Engineer: The target is a PqqD family protein from Paracoccaceae: MSKNKFEVPSESIVHEEFDGDLVILNLETGQYFGLNLTASLIWNALMQGASADSLASINGISSTLQSFITRLVDLGLVVETTSPGTQPDPVLKKSLEDASAAPDLEIYDDLSDLILADPIHDVDNAEGWPKMPGQS

The starting nanobody, numbered sequentially along its chain: QVQLQESGGGLVQPGGSLRLSCTASESNVIRVIMGWYRQISGKERELVARIFILIGETDYSDSVKGRFTITRDNTKNTVYLQMNSLKRGDTAVYYCNALILDSFIPALIWGQGTQVTVSS

Predicted structure:
């Protein structure tokens, strides 16, 4: 397990809470990711600077943590740094100890066409611009 | 259901200024992008300016760069378009637009439009 901090690789990767669930958005690609409770807690711990090895001692996630972090890296959501990580905050650690499900996320890419359509570079080009209402 | 309320249009002389505002109704959605499109009479609707709500990045069409500024006030769910140095060619209906996530489903929402007329 890594002893280092993880960070998001770009300012375009943001997270929001939606009805108590964490959503990660990649505004460059238009992908977004719905995280379950366990995954949300791991993400929050990583964003606070916790190392993977500091989380690995938590029984509820010890067997699934590495594969989940590898998945986050493979999706381009985090990168490992060279800076030493820390322990998670005690409240977050307790919440992870009480979690019962394996960490998981769902991938959505429905935004990509809507974000990546960019008519700004061609003022007279209708490509990427919405059509007139009532297109009969 | 998110609804967009636009205001601030009107009649102005060339070289004048107007400020448009667009307020999104309170709802449990993620607002990703908000901005303005305009429809000049006889032409297709075109992007004027947009802002990525979560990070504050902005994009402008070439025809308005340096003259128009889009800003956000996330506490009021509102974006503003400051339009300076207005030209007769800026006469159009201006539509607010939002790209949102509603329960993980993306949607494009349009305002009703507000008329801007630049005439002496």
């Amino acid at each position: 397990m890594s002893k280092n901090k993880f960070e998001v690789p770009s300012e375009s990767i943001v997270h929001e809470e939606f009805d108590g669930d964490l959503v990660i958005l990649n505004l460059e690609t238009g992908q977004y990711f719905g995280l379950n409770l366990t995954a949300s807690l791991i993400w929050n711990a990583l964003m606070q600077g916790a190392s993977a090895d500091s989380l690995a001692s938590i029984n509820g996630i010890s067997s699934t943590l590495q594969s989940f972090i590898t998945r986050l890296v493979d999706l381009g959501l985090v990168v490992e740094t060279t800076s030493p990580g820390t322990q998670p905050d005690p409240v977050l650690k307790k919440s992870l100890e009480d979690a019962s499900a394996a960490p998981d996320l769902e991938i959505y890419d429905d935004l990509s066409d809507l974000i990546l359509a960019d008519p700004i570079h061609d003022v007279d080009n209708a490509e990427g611009w919405p059509k007139m209402p009532g297109q009969s | 259901q998110v609804q967009l309320q636009e205001s601030g249009g009107g009649l102005v002389q060339p070289g004048g200024s107007l400020r448009l505002s667009c307020t999104a109704s309170e709802s449990n959605v993620i607002r990703v992008i908000m901005g303005w499109y305009r429809q000049i009479s006889g032409k297709e609707r075109e992007l004027v300016a947009r802002i990525f709500i979560l990070i504050g990045e902005t994009d402008y069409s070439d025809s308005v760069k340096g003259r128009f500024t889009i800003t956000r006030d996330n506490t009021k769910n509102t974006v503003y378009l400051q339009m300076n140095s207005l030209k007769r060619g800026d006469t159009a209906v201006y539509y607010c637009n939002a790209l949102i996530l509603d329960s993980f489903i993306p949607a494009l929402i349009w305002g009703q439009g507000t008329q801007v007329t630049v005439s002496s």

Analyst: All structures and binding changes here are a computational model's predictions, not measurements.

Engineer: What does Asn28Val/Val29Met/Arg50Phe do?

Analyst: It scores far below the starting design, and the model cannot place the binder reliably. Originally, Asn28 in CDR1 hydrogen-bonds to target Asp19, Val29 grazes target Phe18, and Arg50 in CDR2 hydrogen-bonds to the backbone of target Ile115. Valine and phenylalanine side chains cannot donate those bonds, which may explain the loss.

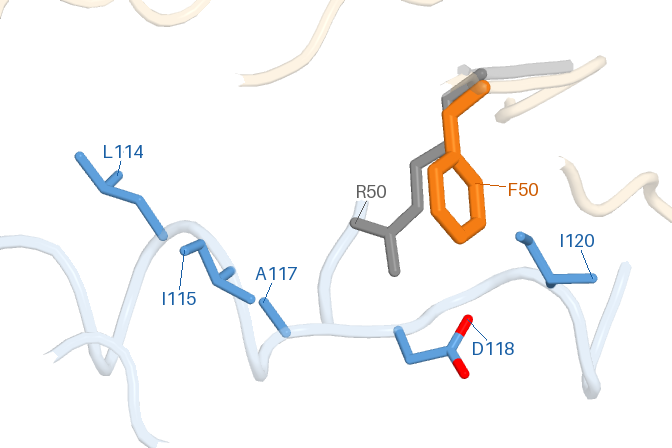
Arg50Phe overlaid on the earlier pose near target Ile115 and Asp118, with the old side chain gray, the new one orange and target residues blue. The close-ups each come from a single predicted structure, whose polar contacts are dashed; only those that persist from model to model count as bonds in the text.

Engineer: And Leu101Val/Phe104Ile/Leu108Gly in CDR3?

Analyst: The modelled interface deteriorates sharply, leaving no dependable pose. In the starting design, Leu101 meets target Tyr32 and Leu111, and Leu108 meets target Leu114. Phe104 lies against the target's Phe18, Val23, Tyr32, Gly34 and Tyr108. Shrinking these side chains together probably leaves that hydrophobic surface poorly covered.

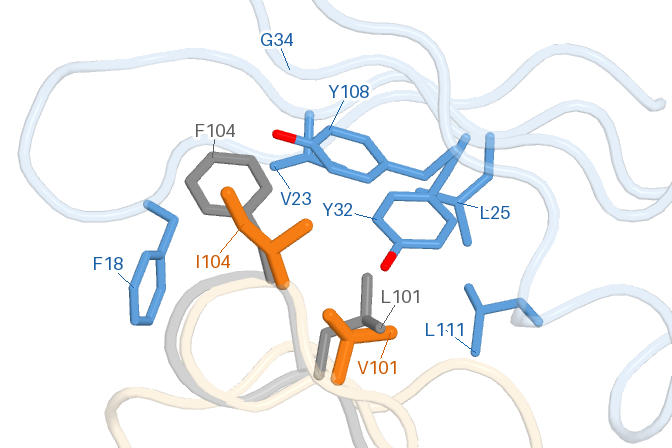
Phe104Ile and Leu101Val near target Val23, Tyr32, Tyr108 and Leu111.

Engineer: How about Arg50Ala/Phe52Gly/Ile55Glu in CDR2?

Analyst: This is a much poorer predicted binder, with no trustworthy placement. The changes remove Arg50's hydrogen bond and the ring of Phe52, both directed at target Ile115, and put a charge where Ile55 touches target Leu27. Any of them could be responsible.

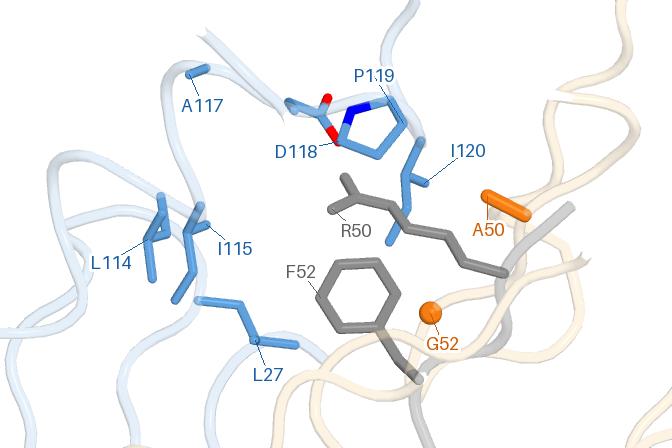
Arg50Ala and Phe52Gly near target Leu27 and Ile115.

Engineer: What happens with Asn28Arg/Asp102Met?

Analyst: The predicted effect is about neutral, so the starting sequence remains the working design. Arg28 turns the hydrogen bond with target Asp19 into a salt bridge, while Met102 gives up aspartate's faint contact with target Phe18. Elsewhere, binder Leu54 loses target Leu25 and binder Ser103 loses Phe18, perhaps offsetting the new charge pair.

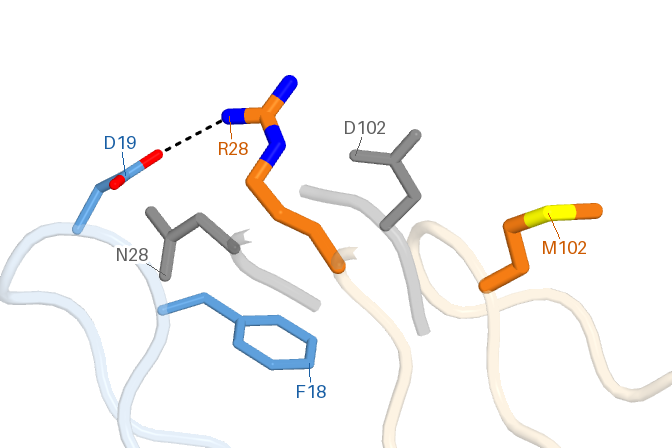
Asn28Arg and Asp102Met beside target Phe18 and Asp19.

Engineer: What about Leu101Asp/Phe104Ala?

Analyst: The modelled interaction gets far weaker, and the binder's position becomes uncertain. Aspartate brings a charge to the nonpolar site by target Tyr32 and Leu111, and alanine lacks the reach to fill Phe104's place. I infer that this part of CDR3 needs hydrophobic bulk.

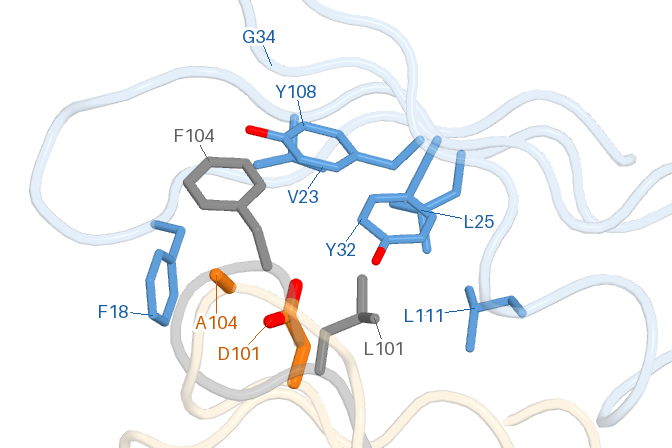
Phe104Ala and Leu101Asp overlaid on the earlier pose near target Val23, Tyr32 and Leu111.

Engineer: How does Ile33Val/Phe104Leu/Leu108Phe fare?

Analyst: The modelled interface improves, and this becomes the working design. Leu104 loses target Phe18 and Gly34 but keeps Val23, Tyr108 and Tyr32, including its backbone hydrogen bond to Tyr32. Phe108 extends from target Leu114 to Pro119, while Val33 lets go of target Ile115.

As the pose moves, binder Tyr37 gains target Pro119, Leu99 gains Ile115, and Pro106 gains Leu114. Broader coverage of this helix and loop may be the benefit, though no single change can take the credit.

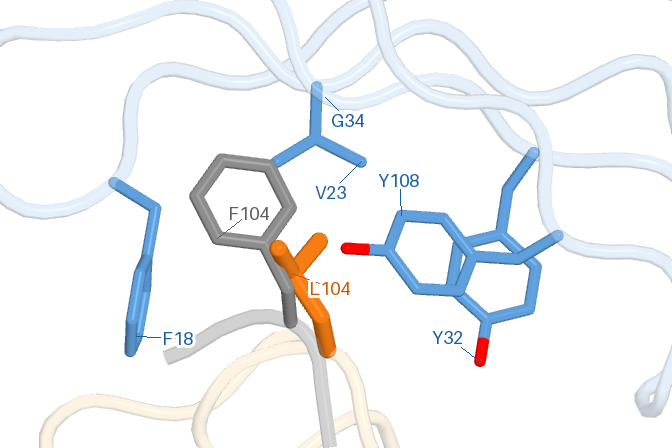
Phe104Leu among target Phe18, Val23, Tyr32, Gly34 and Tyr108.

Engineer: On that background, what does Phe52Ile/Ser103Arg do?

Analyst: It scores below the working design and is set aside. Arg103 forms a salt bridge with target Asp19, where serine only brushed target Phe18. However, Ile52 loses phenylalanine's contact with target Ile115 and merely skims target Leu27. In this setting, the lost packing seems to outweigh the salt bridge.

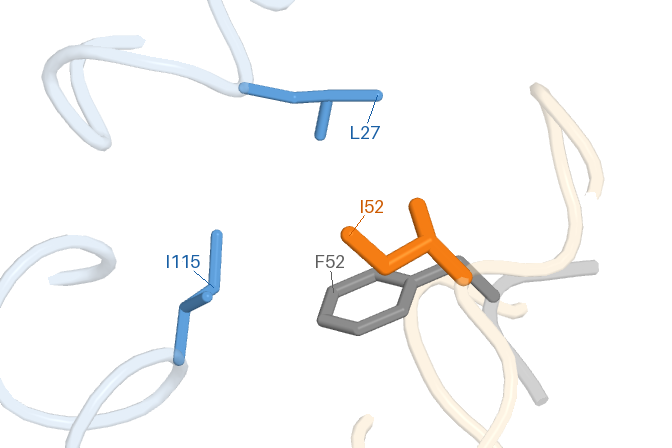
Phe52Ile near target Leu27 and Ile115.

Engineer: And Leu54Thr/Leu104Thr?

Analyst: The predicted effect is negative. In CDR2, Leu54 spans target Val14, Glu16 and Leu25, whereas Thr54 reaches only Val14. Thr104 retains target Tyr108 and the backbone bond to Tyr32, but no longer rests against Val23 or Tyr32. The binder shifts, and its Tyr37 leaves target Pro119. Threonine is probably too short and polar for at least one of these sites on the target's strands.

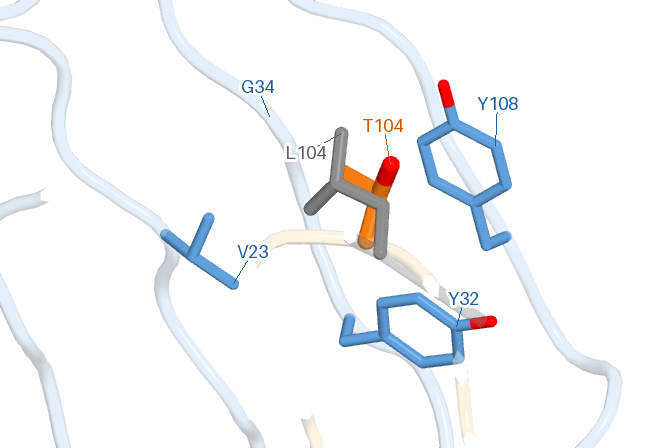
Leu104Thr beside target Val23, Tyr32, Gly34 and Tyr108.

Engineer: What comes of Val33Ile/Ala107Gly/Phe108Gln?

Analyst: It scores about level with the working design, which stays. Ile33 regains a light touch on target Ile115, and position 107 has no stable contact either way. Gln108 trades target Leu114 and Pro119 for a glancing contact with Pro130. In the altered pose, binder Tyr37 and Pro106 also lose contacts. These losses don't explain the even result, but a ring at 108 appears dispensable here.

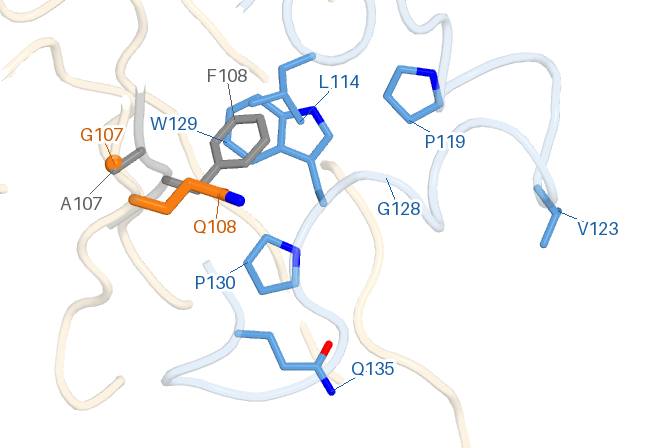
Phe108Gln and Ala107Gly near target Leu114, Pro119 and Pro130.

Engineer: What about Asn28Pro/Leu101His/Phe108Ile?

Analyst: The modelled interaction weakens greatly, and no credible pose emerges. Leu101 sits against target Leu25, Tyr32 and Leu111 in the working design, a setting that may disfavor polar histidine. Proline could distort CDR1, where Asn28 lightly touches target Phe18, and isoleucine may not span target Leu114 and Pro119 as Phe108 does.

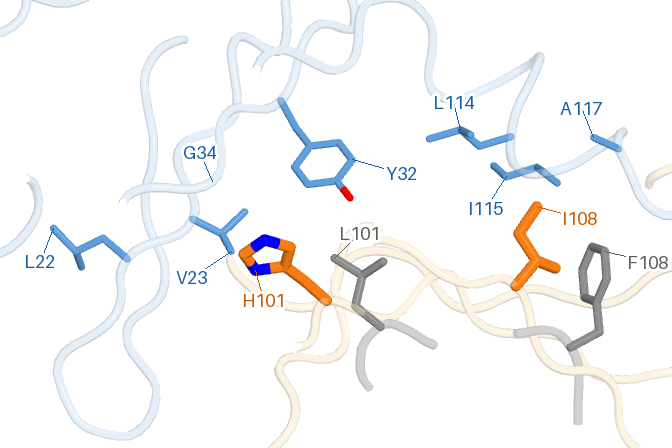
Leu101His and Phe108Ile with target Val23, Tyr32, Leu114 and Ile115.

Engineer: And Asn28Tyr/Phe108Ile?

Analyst: This is a poorer predicted binder than the working design. The pose adjusts, Tyr28 makes no lasting contact, and Ile108 keeps target Leu114 but misses Pro119. Since Ile108 is compatible with a defined pose here, the previous trial's larger drop probably involves Pro28 or His101.

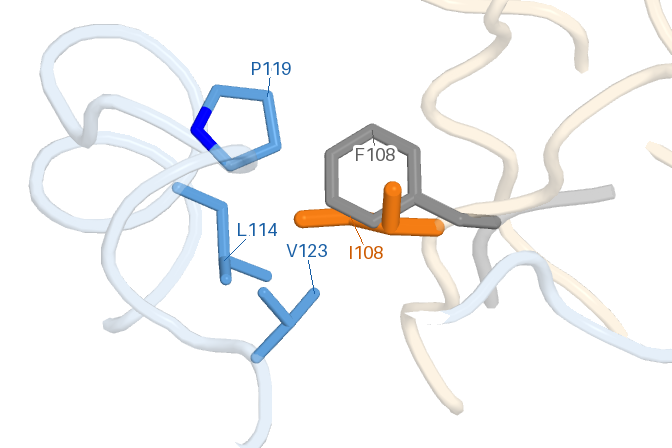
Phe108Ile near target Leu114, Pro119 and Val123.

Engineer: What does Ile105Leu/Pro106Arg/Phe108Trp give?

Analyst: The modelled interface deteriorates severely. Arg106 keeps proline's contact with target Leu114, forms a salt bridge with Asp110, hydrogen-bonds to Tyr32 and reaches Tyr108. Trp108 stays on target Pro119 and hydrogen-bonds to the Leu114 backbone, while Leu105 loses a slight contact with Tyr32.

But the binder moves. It gains contacts at target Trp129 and Lys131, while its Arg50 loses the bond to Ile115, Leu99 loses Leu111, and Leu104 loses Val23. Removing proline's rigidity and adding bulk may disturb more than the new bonds repay.

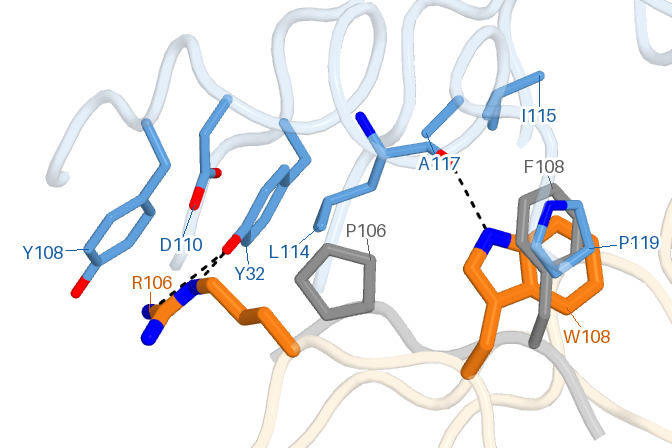
Pro106Arg and Phe108Trp near target Tyr32, Asp110, Leu114 and Pro119.

Engineer: How about Phe52Tyr/Ile55Ala/Leu99Ile?

Analyst: It scores far below the working design. Tyr52 contacts target Leu27 instead of Ile115, and Ala55 only grazes Leu27 and its surroundings. In CDR3, Leu99 fits against target Leu111, Leu114 and Ile115, whereas Ile99 just skims the two leucines. The displaced binder also loses Arg50's backbone bond and Tyr37's contact with target Pro119. A looser hold on the helix around Ile115 is a likely cause.

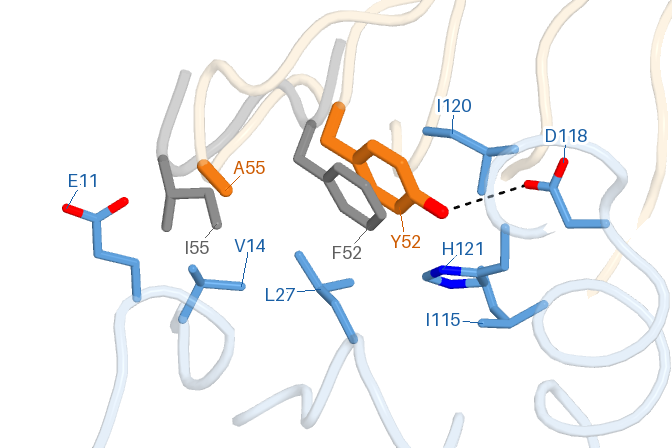
Phe52Tyr and Ile55Ala near target Glu11, Val14, Leu27 and Ile115.

Engineer: What happens with Phe52Ile/Leu54Tyr/Ser103Arg?

Analyst: The modelled interaction gets stronger, making this the new working design. It differs from the unfavorable Phe52Ile/Ser103Arg trial only by Leu54Tyr, so tyrosine makes the difference in this combination. Yet Tyr54 contacts only target Val14, giving up Glu16 and Leu25, so it may act by reseating the binder.

In the new pose, Ile52 holds target Ile115. Arg103 lies along target Phe18, hydrogen-bonds to its backbone and pairs with Asp19. Binder Val33, Glu44 and Asn97 gain target Ile115, His121 and Pro119, respectively, while binder Ile55, Leu99 and Phe108 lose Leu27, Leu111 and Leu114.

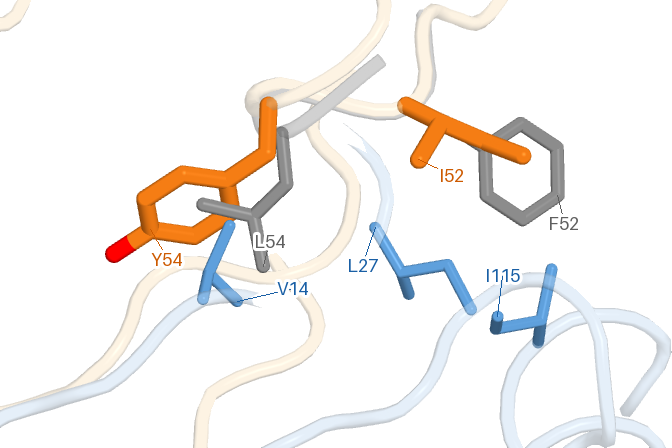
Leu54Tyr and Phe52Ile near target Val14, Leu27 and Ile115, with the old binder overlaid on the new pose.

Engineer: And Glu57Asp/Leu101Phe?

Analyst: The predicted effect is positive, and both changes are carried forward. Phe101 keeps leucine's contacts with target Leu25 and Tyr32 and adds Leu111 and Leu114, bridging the strands and the helix. Binder Leu104 loses its backbone bond to Tyr32. Position 57 in CDR2 makes no consistent contact before or after, so the larger ring is the likelier contributor, though it is not tested alone.

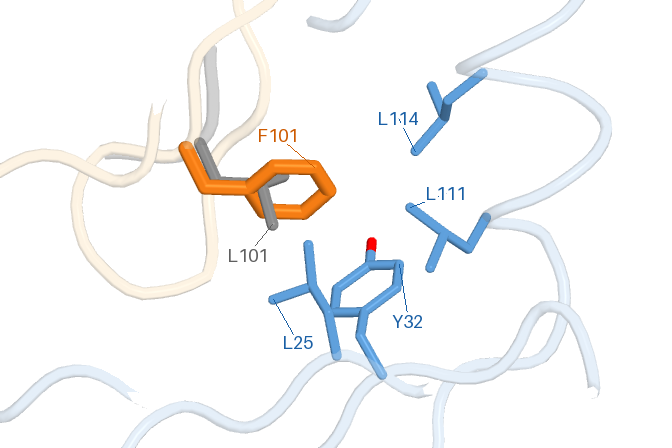
Leu101Phe among target Leu25, Tyr32, Leu111 and Leu114.

Engineer: Which design comes out best overall?

Analyst: The one carrying Ile33Val/Phe52Ile/Leu54Tyr/Glu57Asp/Leu101Phe/Ser103Arg/Phe104Leu/Leu108Phe. It scores far above the start, with a confidently predicted interface.

Its sequence is: QVQLQESGGGLVQPGGSLRLSCTASESNVIRVVMGWYRQISGKERELVARIIIYIGDTDYSDSVKGRFTITRDNTKNTVYLQMNSLKRGDTAVYYCNALIFDRLIPAFIWGQGTQVTVSS

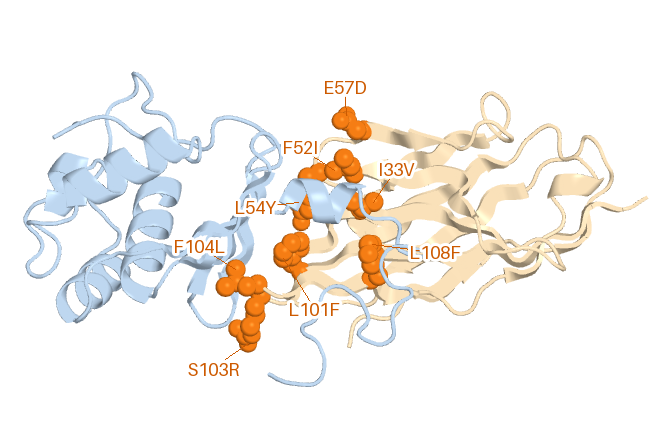
The final complex, with the target pale blue, the binder pale orange and side chains that differ from the start as orange spheres.

Engineer: What does this target want from a binder?

Analyst: The predictions favor broad hydrophobic coverage, led by CDR3. Binder position 101 suits a large nonpolar side chain, here phenylalanine, between target Tyr32 and the Leu111 helix. Leucine suits 104, against target Val23 and Tyr108, and 99, against Leu114 and Ile115. Binder Ile30 covers target Phe18 and Leu25, while Tyr37 and the more tolerant position 108 cover the Pro119 loop.

They also favor keeping binder Arg50 bonded to the target's Ile115 backbone, and combining Ile52, Tyr54 and Arg103, with that arginine facing target Asp19.

Designs with small or polar residues at 101 or 104, or replacements for Arg50 or Pro106, all fare worse in the predictions, though always alongside other changes. Also avoid adding salt bridges at the cost of nonpolar contacts, since the modelled gains here seem to depend on how the whole binder sits.